# Substitutions in a minibinder against ribosomal protein uL16

The target was large ribosomal subunit protein uL16 from Chlamydia trachomatis serovar D: MLMPKRTKFRKQQKGQFAGLSKGATFVDFGEFGMQTLERGWITSRQIEACRVAINRYLKRKGKVWIRVFPDKSVTKKPAETRMGKGKGAPDHWVVVVRPGRILFEVANVSKEDAQDALRRAAAKLGIRTRFVKRVERV

The starting design was a 67-residue minibinder: EEMSLDELVREYLRSMIEYQRAEDAGEEPDPALIARIKSLADRMEQRMEEQGDEDVNKFVLKFLQRQ

Co-folded model of the target and the binder:
């Protein structure tokens, strides 16, 4: 039974998230970056996996910048492995990101290497991203 | 005066989170903040190179977990 009592919410212009923040969504530290295309939550484990993937691909060459830092804790209640009480150490950390956010930057590497490294890192995430270069509105 | 590695990482994280929040609010980050972040990162990298093995970012992420 199909009840069209709702007006089919078209994508909601989410990727369009009220326009990207121009200053905060640019590569500011390196030469290349990974930019989100979706809203989402990124865990500290995902960020660590991205860090490892980038470093492993670049073989510790180049410089890597993390632009997002999980500042929201998520706690679980298995008290034995955590300080022995119902609180204290968080189970993991997350960061909420919006479309246009730069997650990682790399420097001192070729464009091809940066592209491949960031693609490997992007595979660790649950949101769509794109490769971007540092540009000043050329 | 001279900051310990823990103090450097704490200030780096605070600065990066401030930058992160400006981005989330749709604001342009202060150029002075960007310069401070770069300076802190260079100082941390130098200290970590003397130890020989830890990625600055790995150390920063571990430090964040301790908070």
């Amino acid at each position: 039974m199909l009840m069209p009592k709702r007006t089919k919410f078209r994508k909601q212009q989410k990727g369009q998230f009220a326009g990207l923040s121009k200053g905060a969504t640019f590569v500011d530290f390196g030469e290349f970056g990974m930019q989100t295309l979706e809203r989402g939550w990124i865990t500290s484990r995902q960020i660590e996996a991205c860090r490892v993937a980038i470093n492993r691909y670049l073989k510790r060459k180049g410089k890597v910048w993390i632009r997002v830092f999980p500042d929201k804790s998520v706690t679980k209640k298995p008290a034995e492995t955590r300080m022995g009480k119902g609180k204290g150490a968080p189970d993991h950390w997350v960061v909420v990101v919006r479309p246009g956010r730069i997650l990682f930057e790399v420097a001192n590497v070729s464009k091809e290497d940066a592209q491949d490294a960031l693609r490997r890192a992007a595979a660790k995430l649950g949101i769509r991203t794109r490769f971007v270069k540092r540009v000043e509105r050329v | 005066e001279e900051m310990s590695l823990d103090e450097l990482v704490r200030e780096y994280l605070r600065s990066m989170i401030e930058y992160q929040r400006a981005e989330d609010a749709g604001e342009e980050p202060d150029p002075a903040l960007i310069a401070r972040i770069k300076s802190l990162a260079d100082r941390m990298e130098q200290r970590m190179e003397e130890q020989g093995d830890e990625d600055v970012n790995k150390f920063v992420l571990k430090f964040l977990q301790r908070q």

The site centered on a target strand and the following loop, from K63 to D71. Binder helix 1 lay against target R67 and F69, helix 2 against target F29, K63 and W65, and helix 3 against the target helix bearing I47 and R51.

All structures and binding outcomes described here were computed, not measured. Each trial modified the reference, the best design up to that point, and was compared with it. Substitutions were carried forward only where stated.

## Trial 1. Positions 41 and 58

Substituting A to Y at position 41 and K to E at position 58 was computed to be favorable, and both entered the reference. In helix 2, the tyrosine kept alanine's contact with target W65, added packing against target K63 and V64, and hydrogen-bonded to the V64 backbone. In helix 3, the glutamate still lay against target R51, without lysine's like charge. This trial could not separate the two effects.

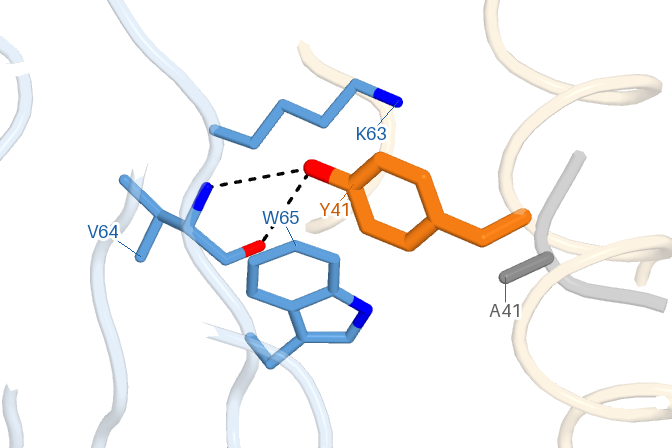
A to Y at position 41, with the old side chain gray, the new one orange, and target K63, V64 and W65 blue. In every panel, a dashed line is a polar contact in that particular model; the text goes by what most predictions agree on, which may be fewer bonds.

## Trial 2. Positions 34 and 58

Together, I to V at position 34 and E to W at position 58 were computed to be unfavorable. The smaller valine in helix 2 reached target F29 but no longer D28, while tryptophan kept the contact with target R51. Either reduced packing or the bulky, uncharged ring could have been responsible.

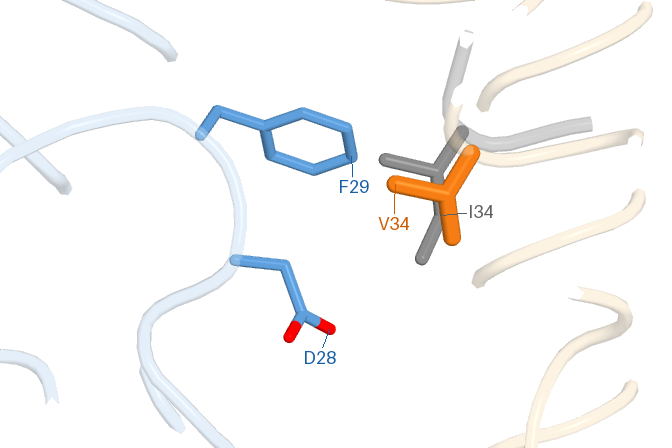
I to V at position 34, beside target D28 and F29.

## Trial 3. Position 23

E to Q at position 23 was computed to be neutral. This helix 1 residue traded salt bridges with target R67 and R101 for a hydrogen bond to R67 and contact with target A24. Relief of repulsion from target D28 may have offset the loss.

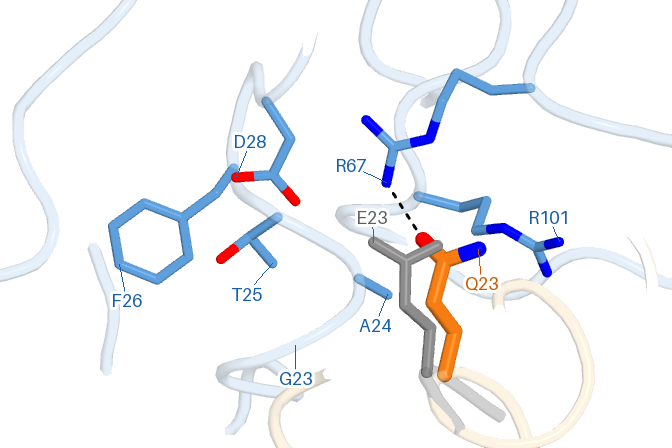
E to Q at position 23, among target A24, D28, R67 and R101.

## Trial 4. Position 25

The computed effect of A to E at position 25 was unfavorable. Neither side chain at this helix 1 position contacted the target steadily, but binder E23 lost its salt bridges to target R67 and R101. Another carboxylate in an already acidic stretch may have disturbed its neighbors.

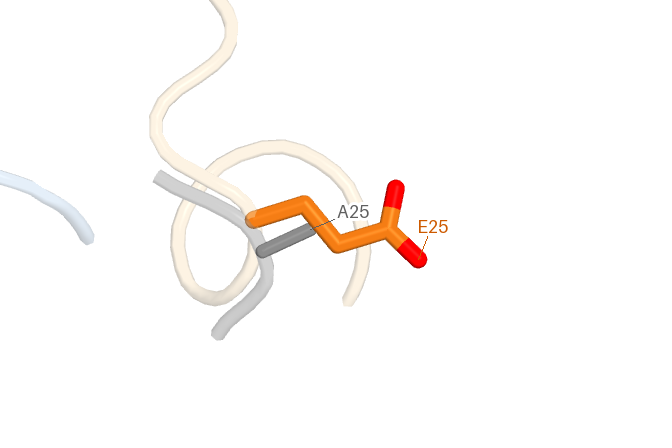
A to E at position 25, with no target residue near enough to draw.

## Trial 5. Position 58

Changing E to G at position 58 made little computed difference. Glycine only grazed target R51, while binder D55 gained packing against that arginine. The glutamate therefore appeared dispensable.

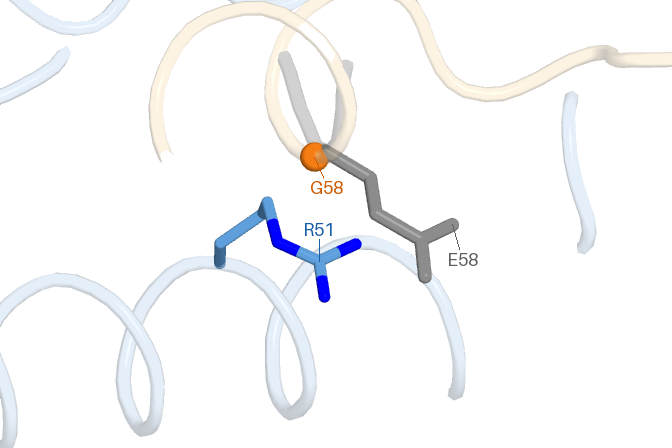
E to G at position 58, beside target R51.

## Trial 6. Position 17

I to F at position 17 was computed to be favorable and was carried forward. Isoleucine had scarcely reached target F69 from helix 1, whereas phenylalanine packed against both F69 and D71 of the target. Binder L61 also gained contact with F69. The larger ring probably covered this aromatic patch more completely.

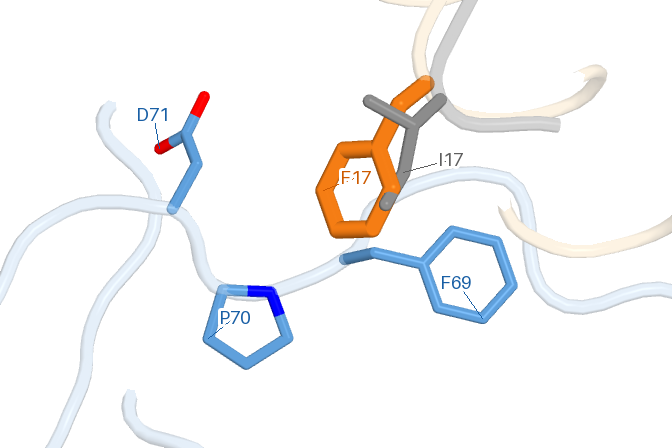
I to F at position 17, with target F69, P70 and D71.

## Trial 7. Position 29

Substituting P to E at position 29 was computed to be unfavorable. The loop proline had rested against target R137. Glutamate formed a salt bridge with that arginine but also approached the acidic target D28. Repulsion or a more flexible loop may have outweighed the new pairing.

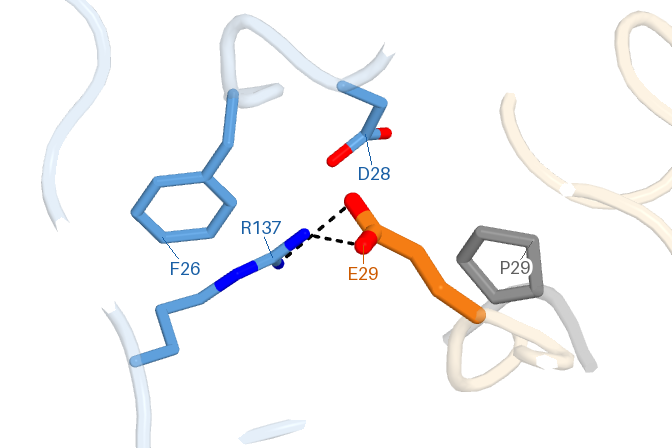
P to E at position 29, near target F26, D28 and R137.

## Trial 8. Position 45

For E to D at position 45, the computed outcome was neutral. The shorter side chain in helix 2 lost its salt bridge to target K63. Binder D42 also paired with that lysine, which may have made the loss tolerable.

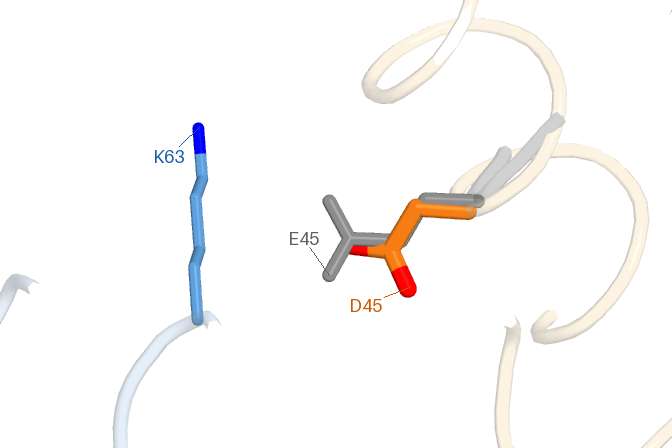
E to D at position 45, with target K63.

## Trial 9. Positions 57 and 60

N to L at position 57, combined with V to F at position 60, was computed to be strongly unfavorable. In helix 3, asparagine had packed against target R51 and I66 and hydrogen-bonded to the target V64 backbone, while valine had only brushed target F69. The variant could not be placed reliably, so its contacts were unknown. Leucine's side chain cannot form that hydrogen bond, and phenylalanine might have crowded the interface, but neither was tested alone.

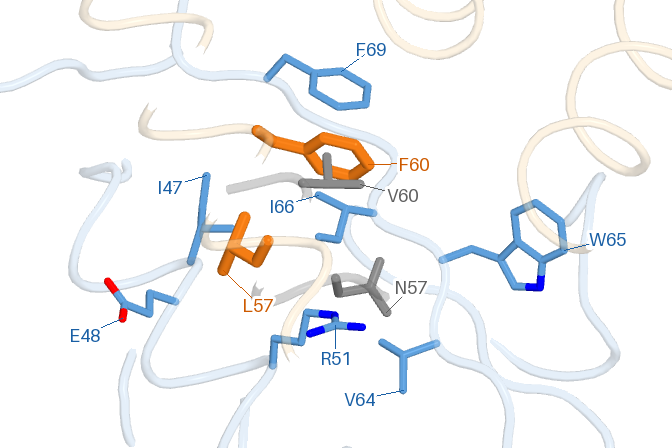
N to L at position 57 and V to F at position 60, with target R51, V64, I66 and F69.

## Trial 10. Position 54

E to Y at position 54 left the prediction essentially unchanged. Both side chains only skimmed target R60, consistent with a peripheral role for this loop position.

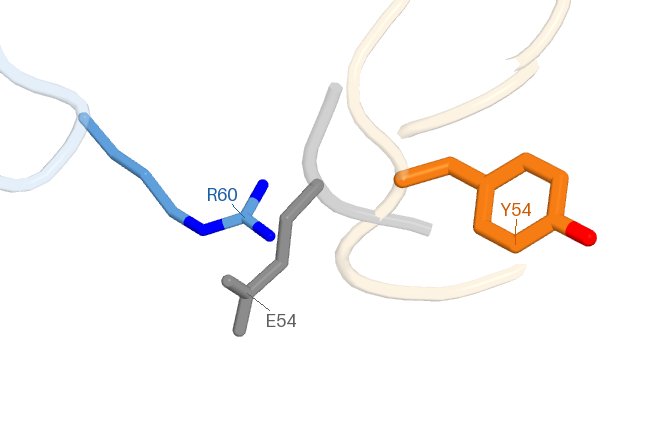
E to Y at position 54, near target R60.

## Trial 11. Position 19

Y to L at position 19 was computed to be slightly favorable and joined the reference. Tyrosine in helix 1 had contacted target D28, F29 and R67, hydrogen-bonding to both charged residues. Leucine retained only the F29 contact. A nonpolar side chain suits that ring, but the contacts alone did not explain the small gain.

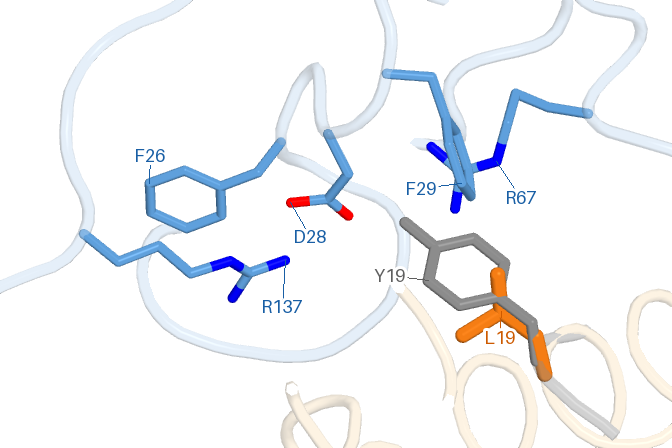
Y to L at position 19, among target D28, F29 and R67.

## Trial 12. Positions 20 and 34

Pairing Q to Y at position 20 with I to R at position 34 was computed to be unfavorable. Glutamine in helix 1 had hydrogen-bonded to target D71 and the target F69 backbone. Tyrosine instead met target V68, V95 and R101 and bonded to the target V96 backbone. Arginine formed a salt bridge with target D28, but lost isoleucine's packing against target F29 and approached the positive target R137. The new contacts apparently did not repay these costs.

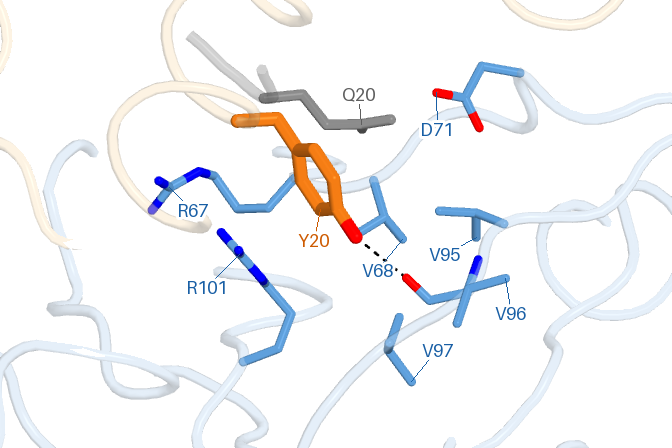
Q to Y at position 20, with target V68, D71, V95, V96 and R101.

## Trial 13. Positions 20 and 58

Q to D at position 20 and E to Y at position 58 were jointly computed to be unfavorable. The binder shifted, and aspartate exchanged glutamine's hydrogen bonds for contact with target S21 and salt bridges to target R67 and R101. Tyrosine lay against target E48 and R51. Binder M16 lost contact with target R67, and binder F17 with target D71, suggesting that helix 1 was less well seated.

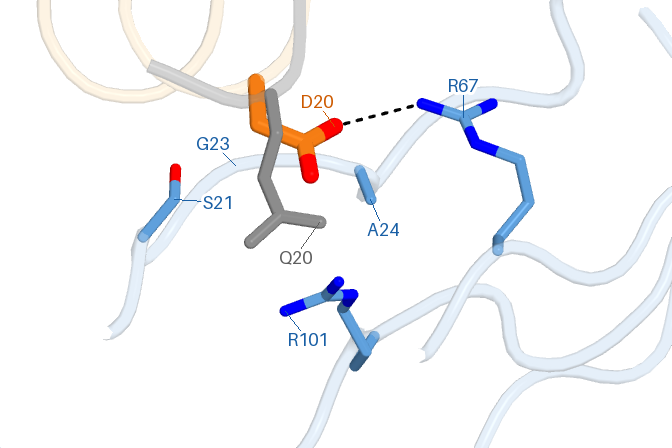
Q to D at position 20, with the old binder overlaid on the new pose near target S21, R67 and R101.

## Trial 14. Position 12

Y to E at position 12 was computed to be unfavorable. Tyrosine in helix 1 had lightly touched target W65, and glutamate made no steady contact. So small a loss explained little, although a charge may have been poorly suited to these aromatic surroundings.

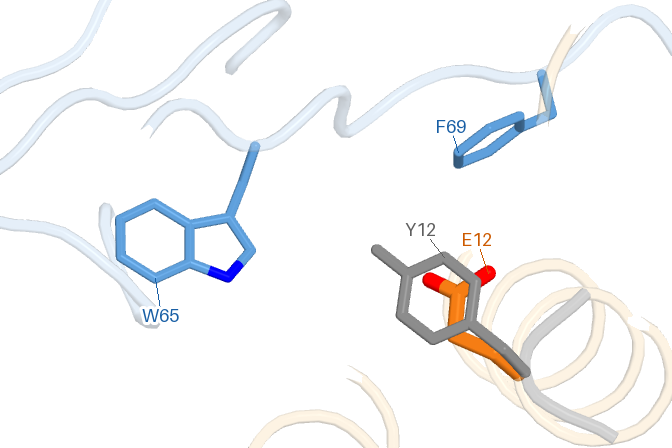
Y to E at position 12, near target W65 and F69.

## Trial 15. Position 55

The computed effect of D to E at position 55 was strongly unfavorable. The loop aspartate had formed a salt bridge with target R51, whereas glutamate found no steady partner. Binder M16 and F17 also lost contacts. Because the charge was unchanged, side-chain length or loop geometry probably mattered.

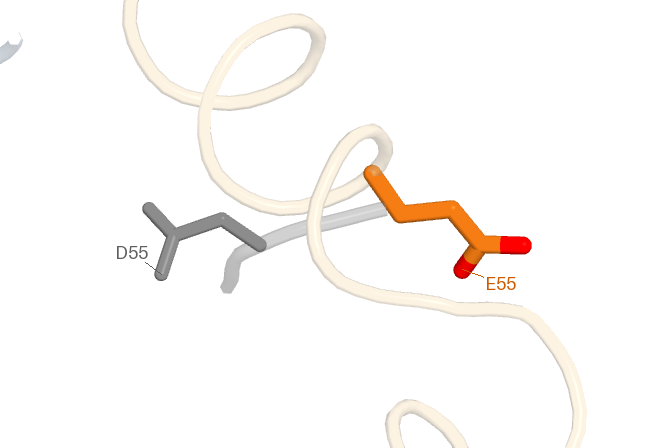
D to E at position 55, with the old binder overlaid on the new pose and no target residue near enough to draw.

## Trial 16. Position 29

P to Y at position 29 was computed to be neutral. Tyrosine kept the contact with target R137, reached target K22, G23 and D28, and hydrogen-bonded to D28 and R137. Packing lost by binder M16 and I34 may have canceled these additions.

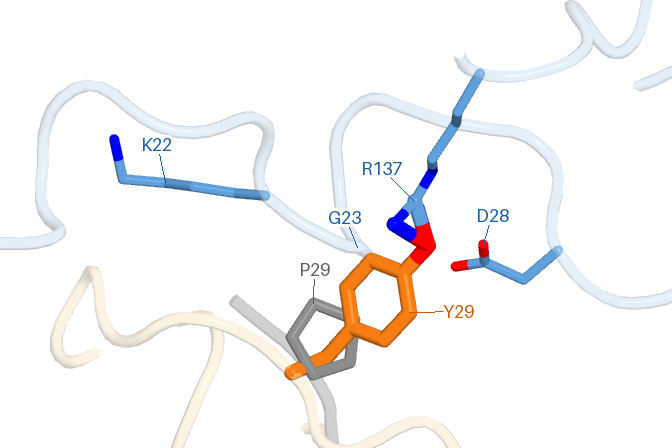
P to Y at position 29, with the old binder overlaid on the new pose near target K22, G23, D28 and R137.

## Trial 17. Position 53

No appreciable change was computed for D to E at position 53. Neither loop residue engaged the target steadily, which may explain why extra length was tolerated here, unlike at position 55.

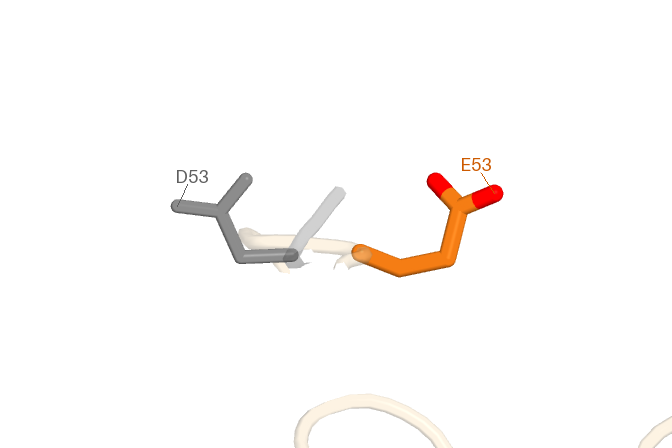
D to E at position 53, with no target residue near enough to draw.

## Trial 18. Position 17

Reverting F to I at position 17 was computed to be unfavorable. Isoleucine lost the contact with target D71 and hardly reached target F69. This mirrored trial 6 and supported a role for the aromatic ring.

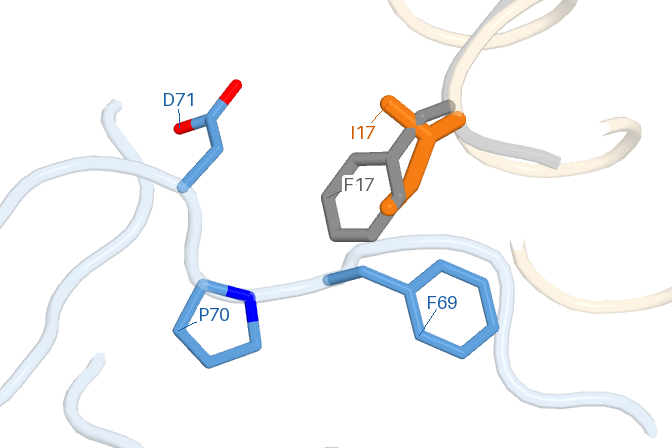
F to I at position 17, with target F69, P70 and D71.

## Trial 19. Position 41

Reverting Y to A at position 41 was computed to be neutral, so the reference kept tyrosine. Alanine still touched target W65 but lost the target K63 contact and the hydrogen bond to the target V64 backbone. With trial 5, this suggested that trial 1 owed more to removing binder K58 from beside target R51, although that substitution was never made alone.

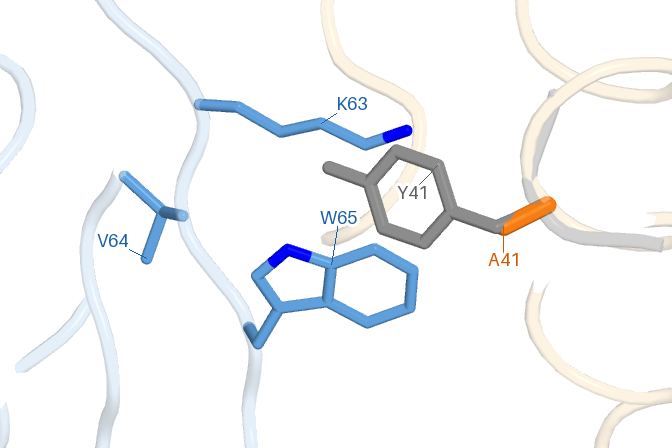
Y to A at position 41, with target K63, V64 and W65.

## Final design and interface preferences

The best design was the reference established in trial 11: EEMSLDELVREYLRSMFELQRAEDAGEEPDPALIARIKSLYDRMEQRMEEQGDEDVNEFVLKFLQRQ

It carried I to F at position 17, Y to L at position 19, A to Y at position 41 and K to E at position 58. It was computed to be far more favorable than the start, with a confidently predicted interface.

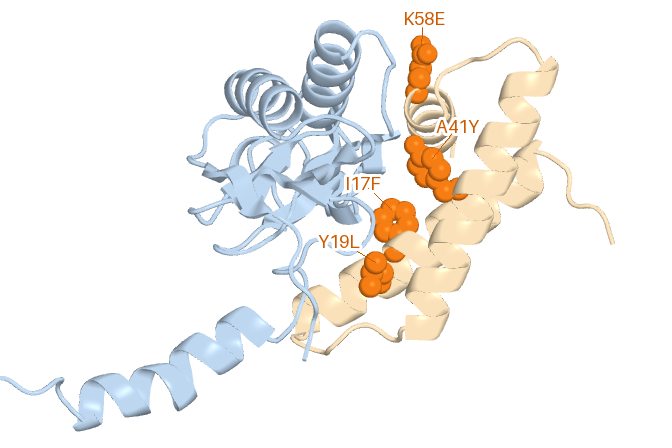
The final complex, with the target pale blue, the binder pale orange and the substituted side chains as orange spheres.

The predictions favored nonpolar coverage of two target rings. Binder L13, M16, F17, L61 and L64 surrounded target F69, with phenylalanine preferred to isoleucine at position 17. Binder L19, I34 and I37 covered target F29.

Among polar contacts, the clearest preference was for aspartate at binder position 55, paired with target R51. Binder Q20 and N57, whose amides hydrogen-bonded to the target backbone, also appeared worth keeping, although each was changed only alongside another substitution. Binder positions 23, 41, 45, 53 and 54 tolerated the alternatives tried.

The predictions disfavored glutamate at binder positions 12, 25, 29 and especially 55, and probably a positive charge at position 58. Added salt bridges or hydrogen bonds brought no dependable predicted benefit when existing contacts were lost in exchange.